# Designing a minibinder for an archaeal methylated-DNA--protein-cysteine methyltransferase

The target is methylated-DNA--protein-cysteine methyltransferase from Archaea.

Target sequence: MISLKEKINSSLKSLPKGKLTTYKSLAKKFDSHPRAVARILATNRDKSVPCYKVIRSDGKLGGYNKLLGKSKEQLIKEDRTS

Starting minibinder: NNSYSLAFPERDRLMRRLVSAVRRGASVDELRGILRGLMRWMKRRVVTDSDEESIEVIVINLKRRNPEATEADLELLRRILREIARELQ

All structures and binding effects described here are inferred by computation, not observed in experiments.

## Step 1

Q: Does Arg45→Leu, in the binder's second helix, make a weaker or stronger partner for the target?

A: Weaker, by prediction. Leucine keeps the backbone hydrogen bonding with target Leu20 and still rests against target Arg80, without arginine's like charge. But the hydrogen bond to the target's Gly18 backbone disappears, and binder Val46 leaves target Thr21. These losses seem to outweigh both the charge relief and a new bond from binder Asn61 to the target's Asp58 backbone. The starting design remains the baseline.

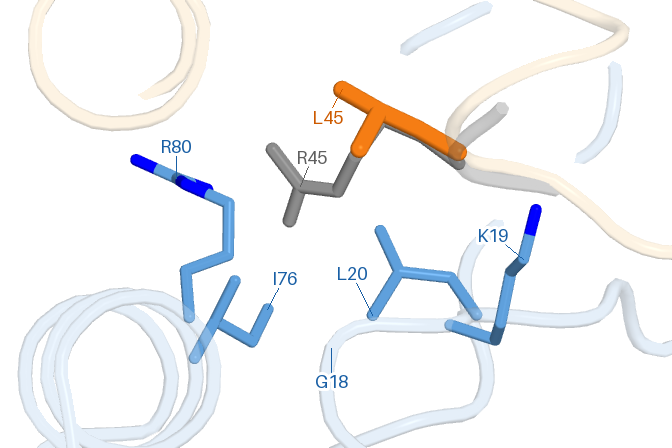
Arg45→Leu near target Gly18, Leu20 and Arg80, with the old side chain gray, the new one orange and target residues blue. Here and below, any dashes link polar atoms that lie close in one sampled model; a bond that most other predictions lack is treated as absent in the text.

## Step 2

Q: Is Ala7→Leu + Arg45→Pro expected to enhance affinity, reduce it or leave it alone?

A: Reduce it sharply, and no reliable complex is predicted. In the baseline, the binder's loop residue Ala7 lies against target Leu61 and Glu73, while Arg45 bonds to the target backbone. Leucine might crowd the first site, and proline, lacking an amide hydrogen, could disrupt the second. Neither can be blamed alone, and both are discarded.

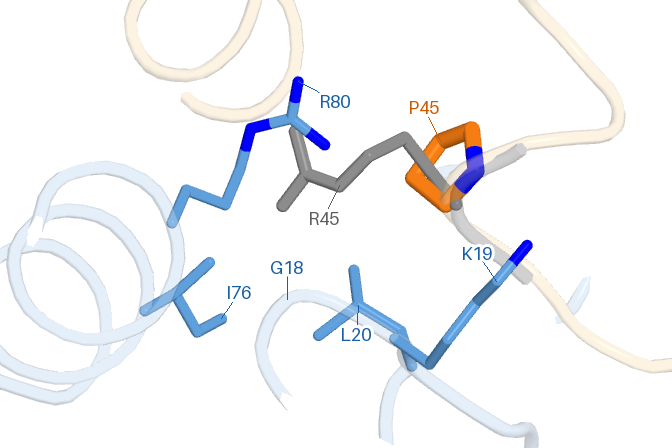
Arg45→Pro near target Gly18, Leu20 and Arg80.

## Step 3

Q: How should Leu74→Arg bind relative to the baseline?

A: Probably about the same. Neither side chain at this position in the binder's fourth helix makes lasting contact with the target, which may be why so different a chemistry is tolerated. Binder Ala7 slips off target Leu61 at no evident cost. The baseline stays.

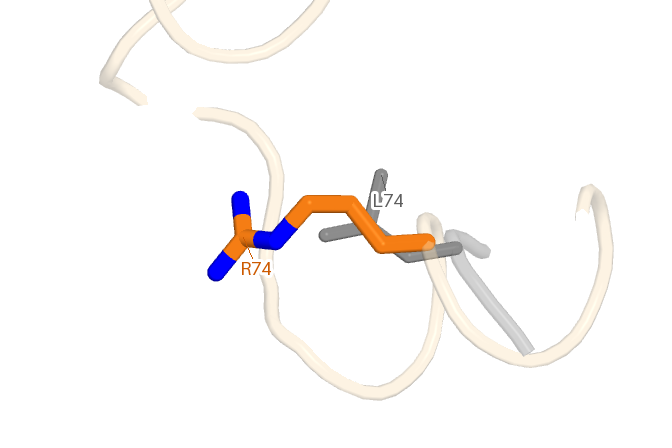
Leu74→Arg, with no target residue close enough to draw.

## Step 4

Q: Is complex formation favored or disfavored by Leu6→Ala + Val57→Phe?

A: Favored, in the prediction. Val57, in the binder's third helix, meets only target Ser57. Phenylalanine keeps that contact and extends to target Thr22, Ile55 and Gly59, suggesting that a broad ring fills space valine leaves empty. In the binder's opening loop, Leu6 has no regular target partner, and alanine merely grazes target Glu73 and Lys77. The ring is the likelier contributor, though the replacements are not tested separately. Both enter the baseline.

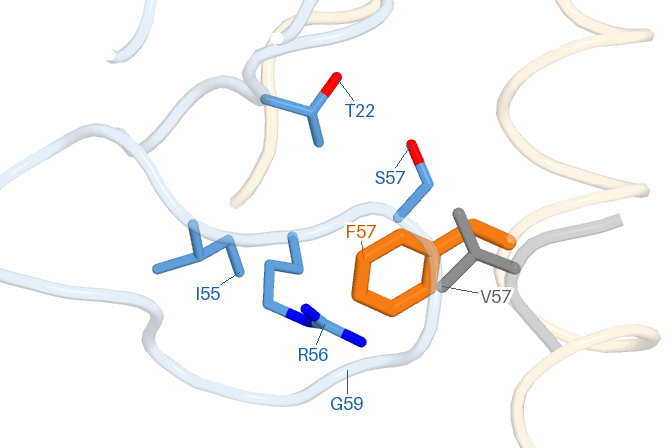
Val57→Phe among target Thr22, Ile55, Ser57 and Gly59.

## Step 5

Q: Would Tyr4→Phe weaken or strengthen the partnership?

A: Weaken it, the model suggests. Without its hydroxyl, this ring in the binder's opening loop shifts from target Lys60 to Ile55, Gly59 and Leu61. Binder Phe8 loses target Ile55 and Leu61 while gaining Arg80, and binder Arg11 loses its hydrogen bond to the target's Gly59 backbone. The new ring apparently competes for a patch that is already well occupied. Tyr4 is retained.

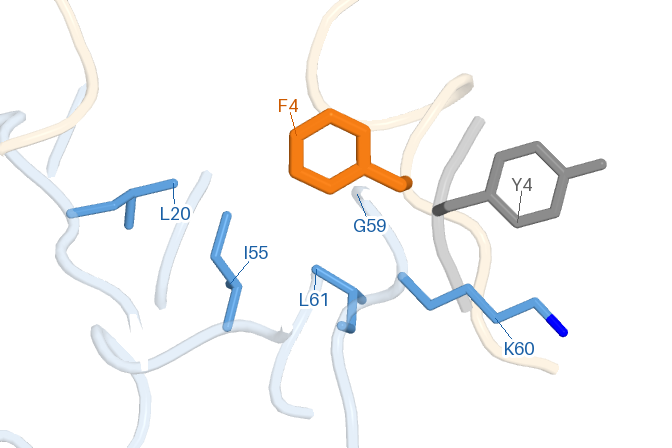
Tyr4→Phe beside target Ile55, Gly59, Lys60 and Leu61.

## Step 6

Q: How does Phe57→Arg classify: affinity-enhancing, affinity-reducing or neutral?

A: Strongly affinity-reducing by prediction, with no trustworthy placement of the binder. Phenylalanine covers the uncharged target surface of Thr22, Ile55, Ser57 and Gly59. Arginine would bring a flexible, water-seeking charge there. Since both valine and phenylalanine support a complex, the site seems to want a nonpolar group. Phe57 stays.

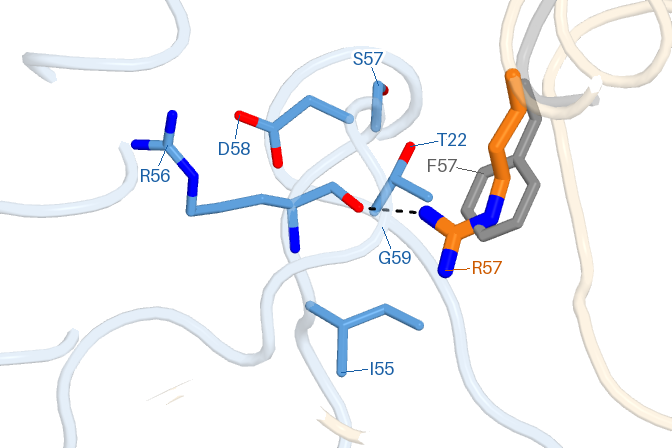
Phe57→Arg near target Thr22, Ile55, Ser57 and Gly59.

## Step 7

Q: What binding outcome is expected from Ser3→Val?

A: Likely poorer than the baseline. Ser3, in the binder's opening loop, now only brushes target Leu61. Valine sits more firmly against it, but binder Arg11 stops leaning on target Gly59. A branched side chain may unsettle the loop, though these small changes explain little. The replacement is dropped.

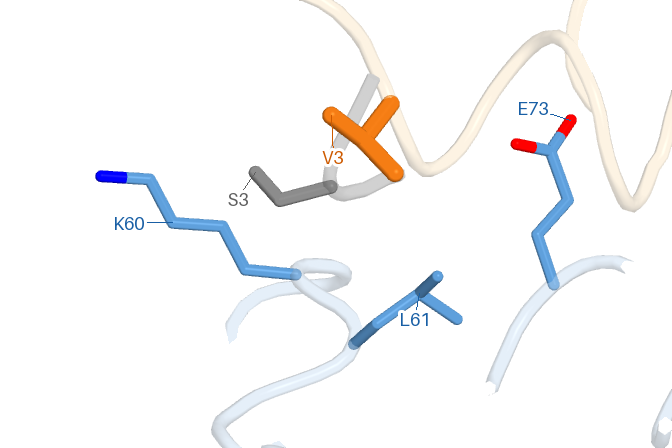
Ser3→Val near target Lys60, Leu61 and Glu73.

## Step 8

Q: Does Phe8→Met + Arg64→Glu favor or disfavor the complex?

A: It is predicted to disfavor it. Binder Phe8 spans the hydrophobic target residues Leu20, Ile55, Leu61 and Ile76, whereas the slimmer methionine reaches only Leu20 and Ile55. In the binder's third helix, Glu64 forms a salt bridge with target Lys60, but gives up arginine's hydrogen bond to the target's Asp58 backbone and puts a like charge beside that aspartate. Either replacement could be costly, and neither is kept.

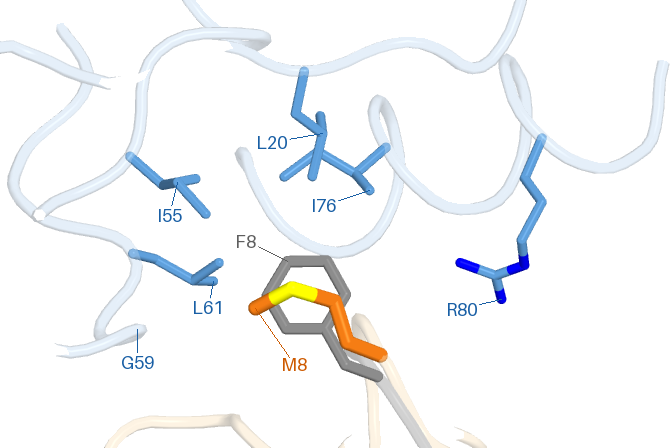
Phe8→Met among target Leu20, Ile55, Leu61 and Ile76.

## Step 9

Q: Is the Val46→Lys variant a weaker or stronger partner?

A: Much weaker, it appears, and the calculation cannot settle on a bound arrangement. Binder Val46 is a loop residue touching target Leu20, between neighbors that hydrogen-bond to the target backbone. A long, charged lysine plausibly suits this close, nonpolar spot poorly. Valine remains.

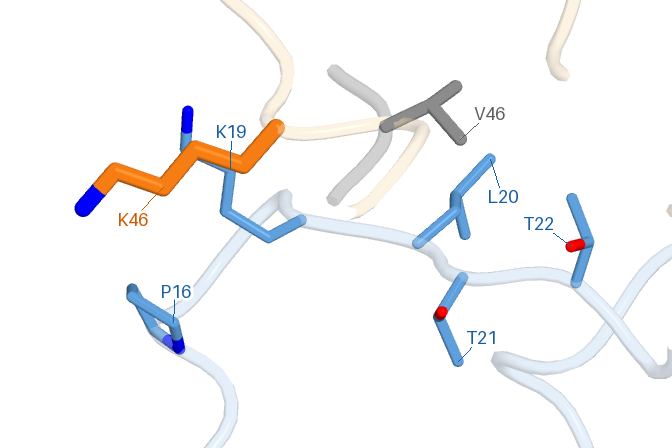
Val46→Lys, with the variant laid onto the earlier design's pose, near target Lys19, Leu20 and Thr21.

## Step 10

Q: Should Tyr4→Phe + Glu53→Arg + Arg64→Met raise affinity, lower it or be neutral?

A: Lower it greatly, according to the model. Glu53, in the binder's third helix, hydrogen-bonds to target Thr22 and the Ser25 backbone. Arginine loses those bonds and lies against target Lys24, an unpromising neighbor for a positive charge. Binder Met64 still touches target Asp58 and Lys60 but cannot supply arginine's hydrogen bond. Binder Phe4, already unfavorable alone, moves onto target Gly59 and Leu61. The cost cannot be apportioned, and the baseline stands.

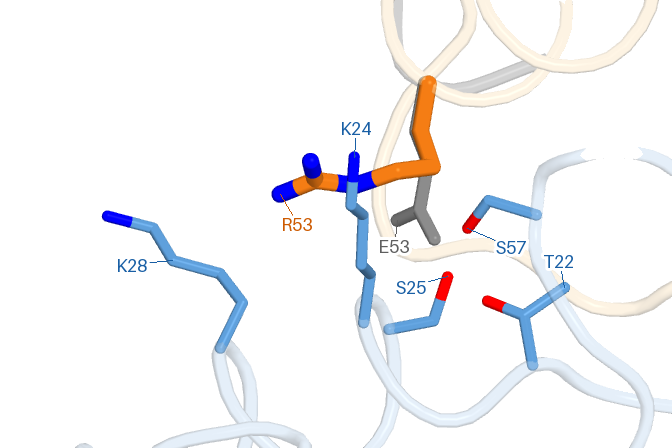
Glu53→Arg near target Thr22, Lys24 and Ser25.

## Step 11

Q: Where should Phe8→His + Asn61→Tyr + Arg64→Ala stand against the baseline?

A: Far below it in predicted binding, with no dependable complex to inspect. Histidine would put a polar ring on the target's hydrophobic patch, tyrosine would add bulk where binder Asn61 meets target Asp58, and alanine would remove arginine's reach to that aspartate's backbone. Any of these could matter, and none is carried forward.

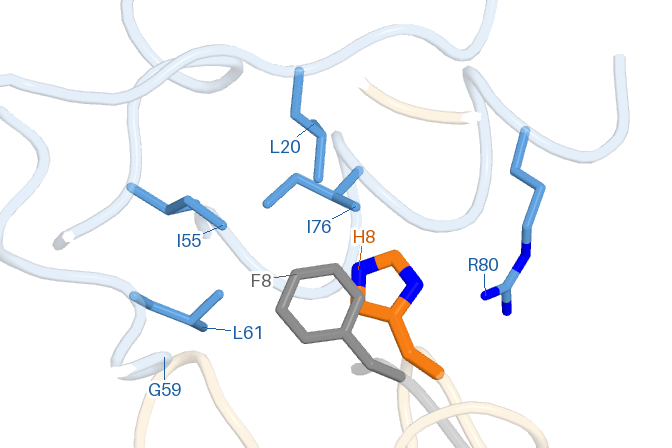
Phe8→His, with the variant laid onto the earlier design's pose, near target Leu20, Ile55, Leu61 and Ile76.

## Step 12

Q: Is formation of the complex helped or hindered by Ile60→Ala?

A: Helped, the calculation indicates. Both side chains touch target Asp58 from the binder's third helix, and a small methyl group may suit that charged neighbor better than a bulky hydrocarbon. The contacts do not explain the gain, however: binder Arg45 leaves target Arg80, binder Asp49 no longer rests on target Lys28, and binder Glu53 loses its bond to target Thr22. Ala60 joins the baseline.

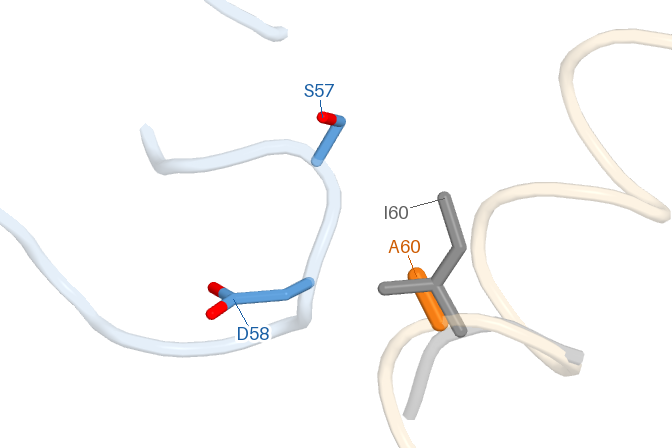
Ile60→Ala beside target Ser57 and Asp58.

## Step 13

Q: Does Ala6→Phe + Arg44→Pro give a weaker or stronger partner?

A: A far weaker one, as modeled. Binder Phe6 finds no stable partner, where alanine skims target Lys77. Pro44, in the binder's second helix, preserves the backbone bond to target Lys19, but the flanking Lys43 and Arg45 lose their bonds to target Lys19 and Gly18. Binder Phe8 also leaves target Ile55. Proline may distort the helix end, although its effect is not isolated. Both replacements are set aside.

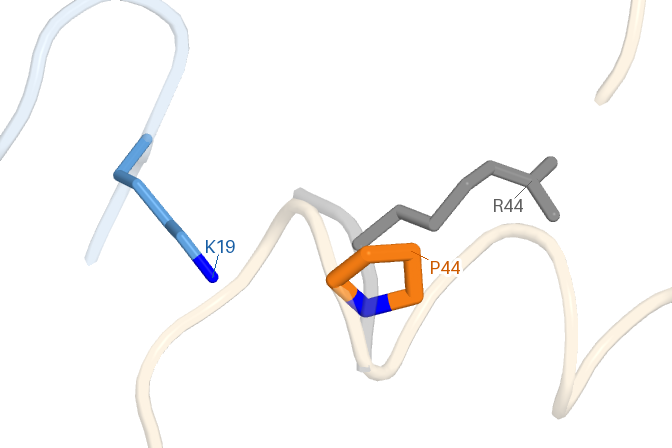
Arg44→Pro next to target Lys19.

## Step 14

Q: Does Val46→Leu + Glu56→Leu count as affinity-enhancing, affinity-reducing or neutral?

A: Its predicted effect is strongly affinity-reducing. Binder Leu46 keeps target Leu20 and adds Ile55. In the binder's third helix, Glu56 grazes target Ser57, and leucine lightly touches Lys24 as well. Nothing in these contacts accounts for the drop. Together with Val46→Lys, it hints that position 46 prefers a compact side chain, but losing Glu56 may also matter. The baseline is unchanged.

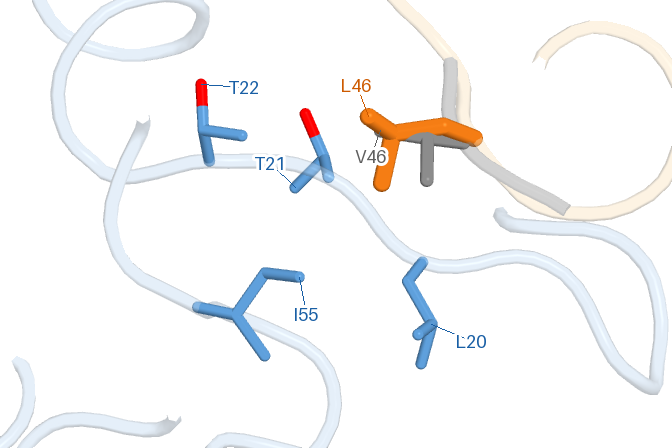
Val46→Leu near target Leu20, Thr21 and Ile55.

## Step 15

Q: What is the expected outcome of Asn2→Pro + Lys43→Arg + Asp73→Gln?

A: Binding is likely improved over the baseline. Binder positions 2, in the opening loop, and 73, in the fourth helix, make no sustained target contact before or after. Arg43, in the second helix, bonds to target Lys19 through its backbone, just as lysine does. The interface thus offers no explanation, and an effect on the binder's own shape is only a guess. All three are carried forward.

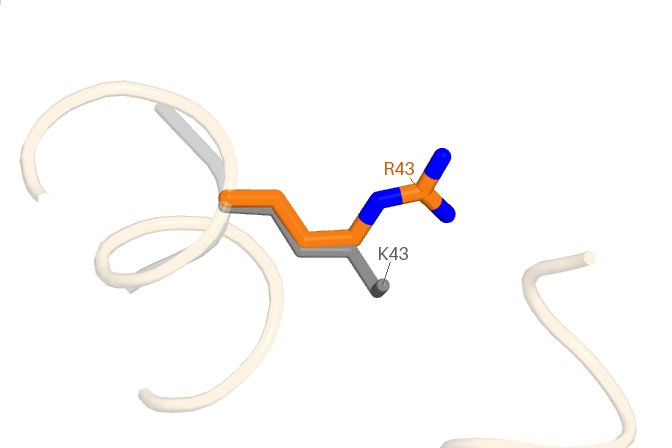
Lys43→Arg, with no target residue near enough to be shown.

## Step 16

Q: Does Asn61→Gln make complex formation more or less favorable?

A: Less favorable, by prediction. The longer amide in the binder's third helix keeps contact with target Asp58 and reaches Gly59, while binder Glu53 gains a bond to the target's Ser25 backbone. These additions leave the decline unexplained, though the extra length may fit awkwardly. Asn61 stays.

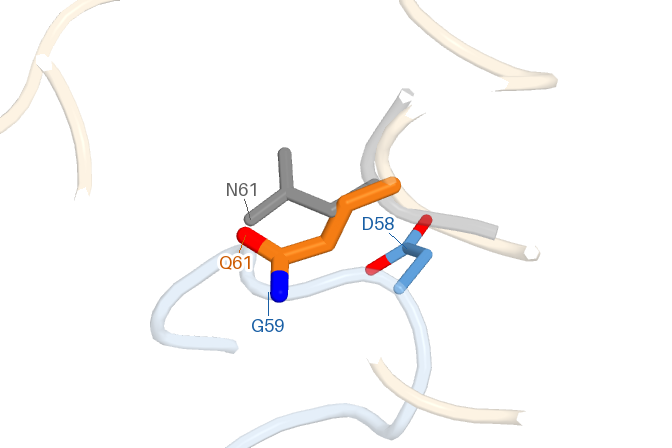
Asn61→Gln beside target Asp58 and Gly59.

## Step 17

Q: Is Ser3→Gly + Glu75→Asp a weaker or stronger partner for the target?

A: Apparently neither, as predicted binding is about the same. By now binder position 3 has no persistent target contact, and glycine adds none. Position 75, in the binder's fourth helix, also stays clear of the target and keeps its negative charge. The baseline is retained.

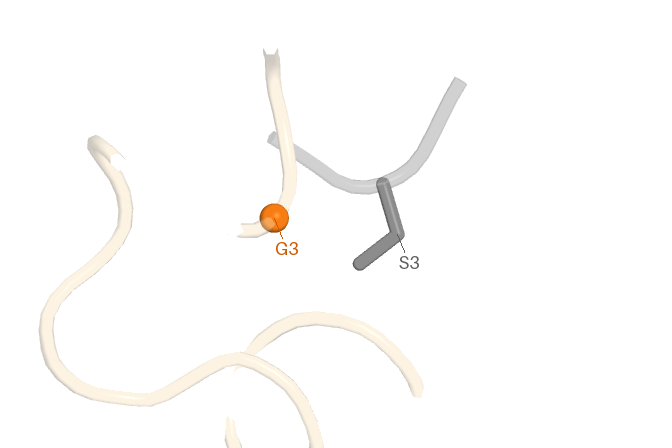
Ser3→Gly, with the old binder laid onto the new pose and no target residue close enough to draw.

## The final design

The best design comes from step 15 and carries Asn2→Pro + Leu6→Ala + Lys43→Arg + Val57→Phe + Ile60→Ala + Asp73→Gln. It is predicted to bind far better than the starting design, through a confidently modeled interface.

Final sequence: NPSYSAAFPERDRLMRRLVSAVRRGASVDELRGILRGLMRWMRRRVVTDSDEESIEFIVANLKRRNPEATEAQLELLRRILREIARELQ

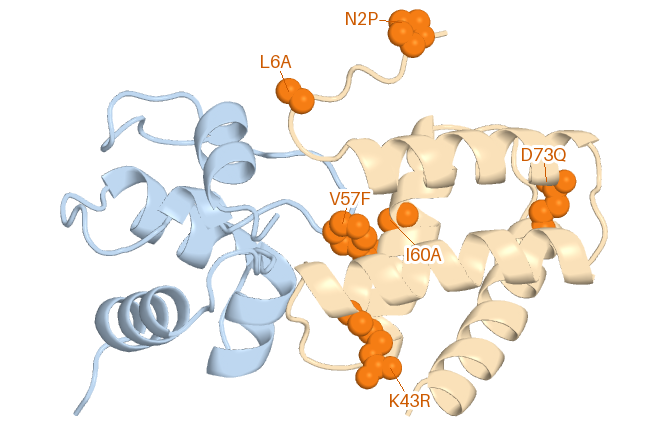
The final complex, with the target pale blue, the binder pale orange and side chains that differ from the start as orange spheres.

## What this target wants from a binder

The predictions favor large aromatic side chains at binder positions 8 and 57. Phe8 covers target Leu20, Ile55, Leu61 and Ile76, and Phe57 covers target Thr22, Ile55, Ser57 and Gly59. Beside them, binder Arg11 bonds to the target's Gly59 backbone.

They also favor an undisturbed backbone across binder residues 43 to 47, which hydrogen-bond along target Gly18 to Thr21. Arg45 suits this stretch, as do compact valines at 46 and 47. Further along, binder Asp49 and Glu53 meet target Ser25. Around target Asp58, the preferred binder residues are a small Ala60, a short polar Asn61 and Arg64, which supplies a backbone hydrogen bond and a salt bridge.

The modeled results argue against positive charge at binder positions 46 and 57, and against added hydrophobicity at 3 and 4. Prolines at 44 or 45 and charge reversals at 53 or 64 also look risky, though they are tried only in combinations. More contact is not enough to improve predicted binding: a side chain has to fit without displacing the neighbors that already hold the target.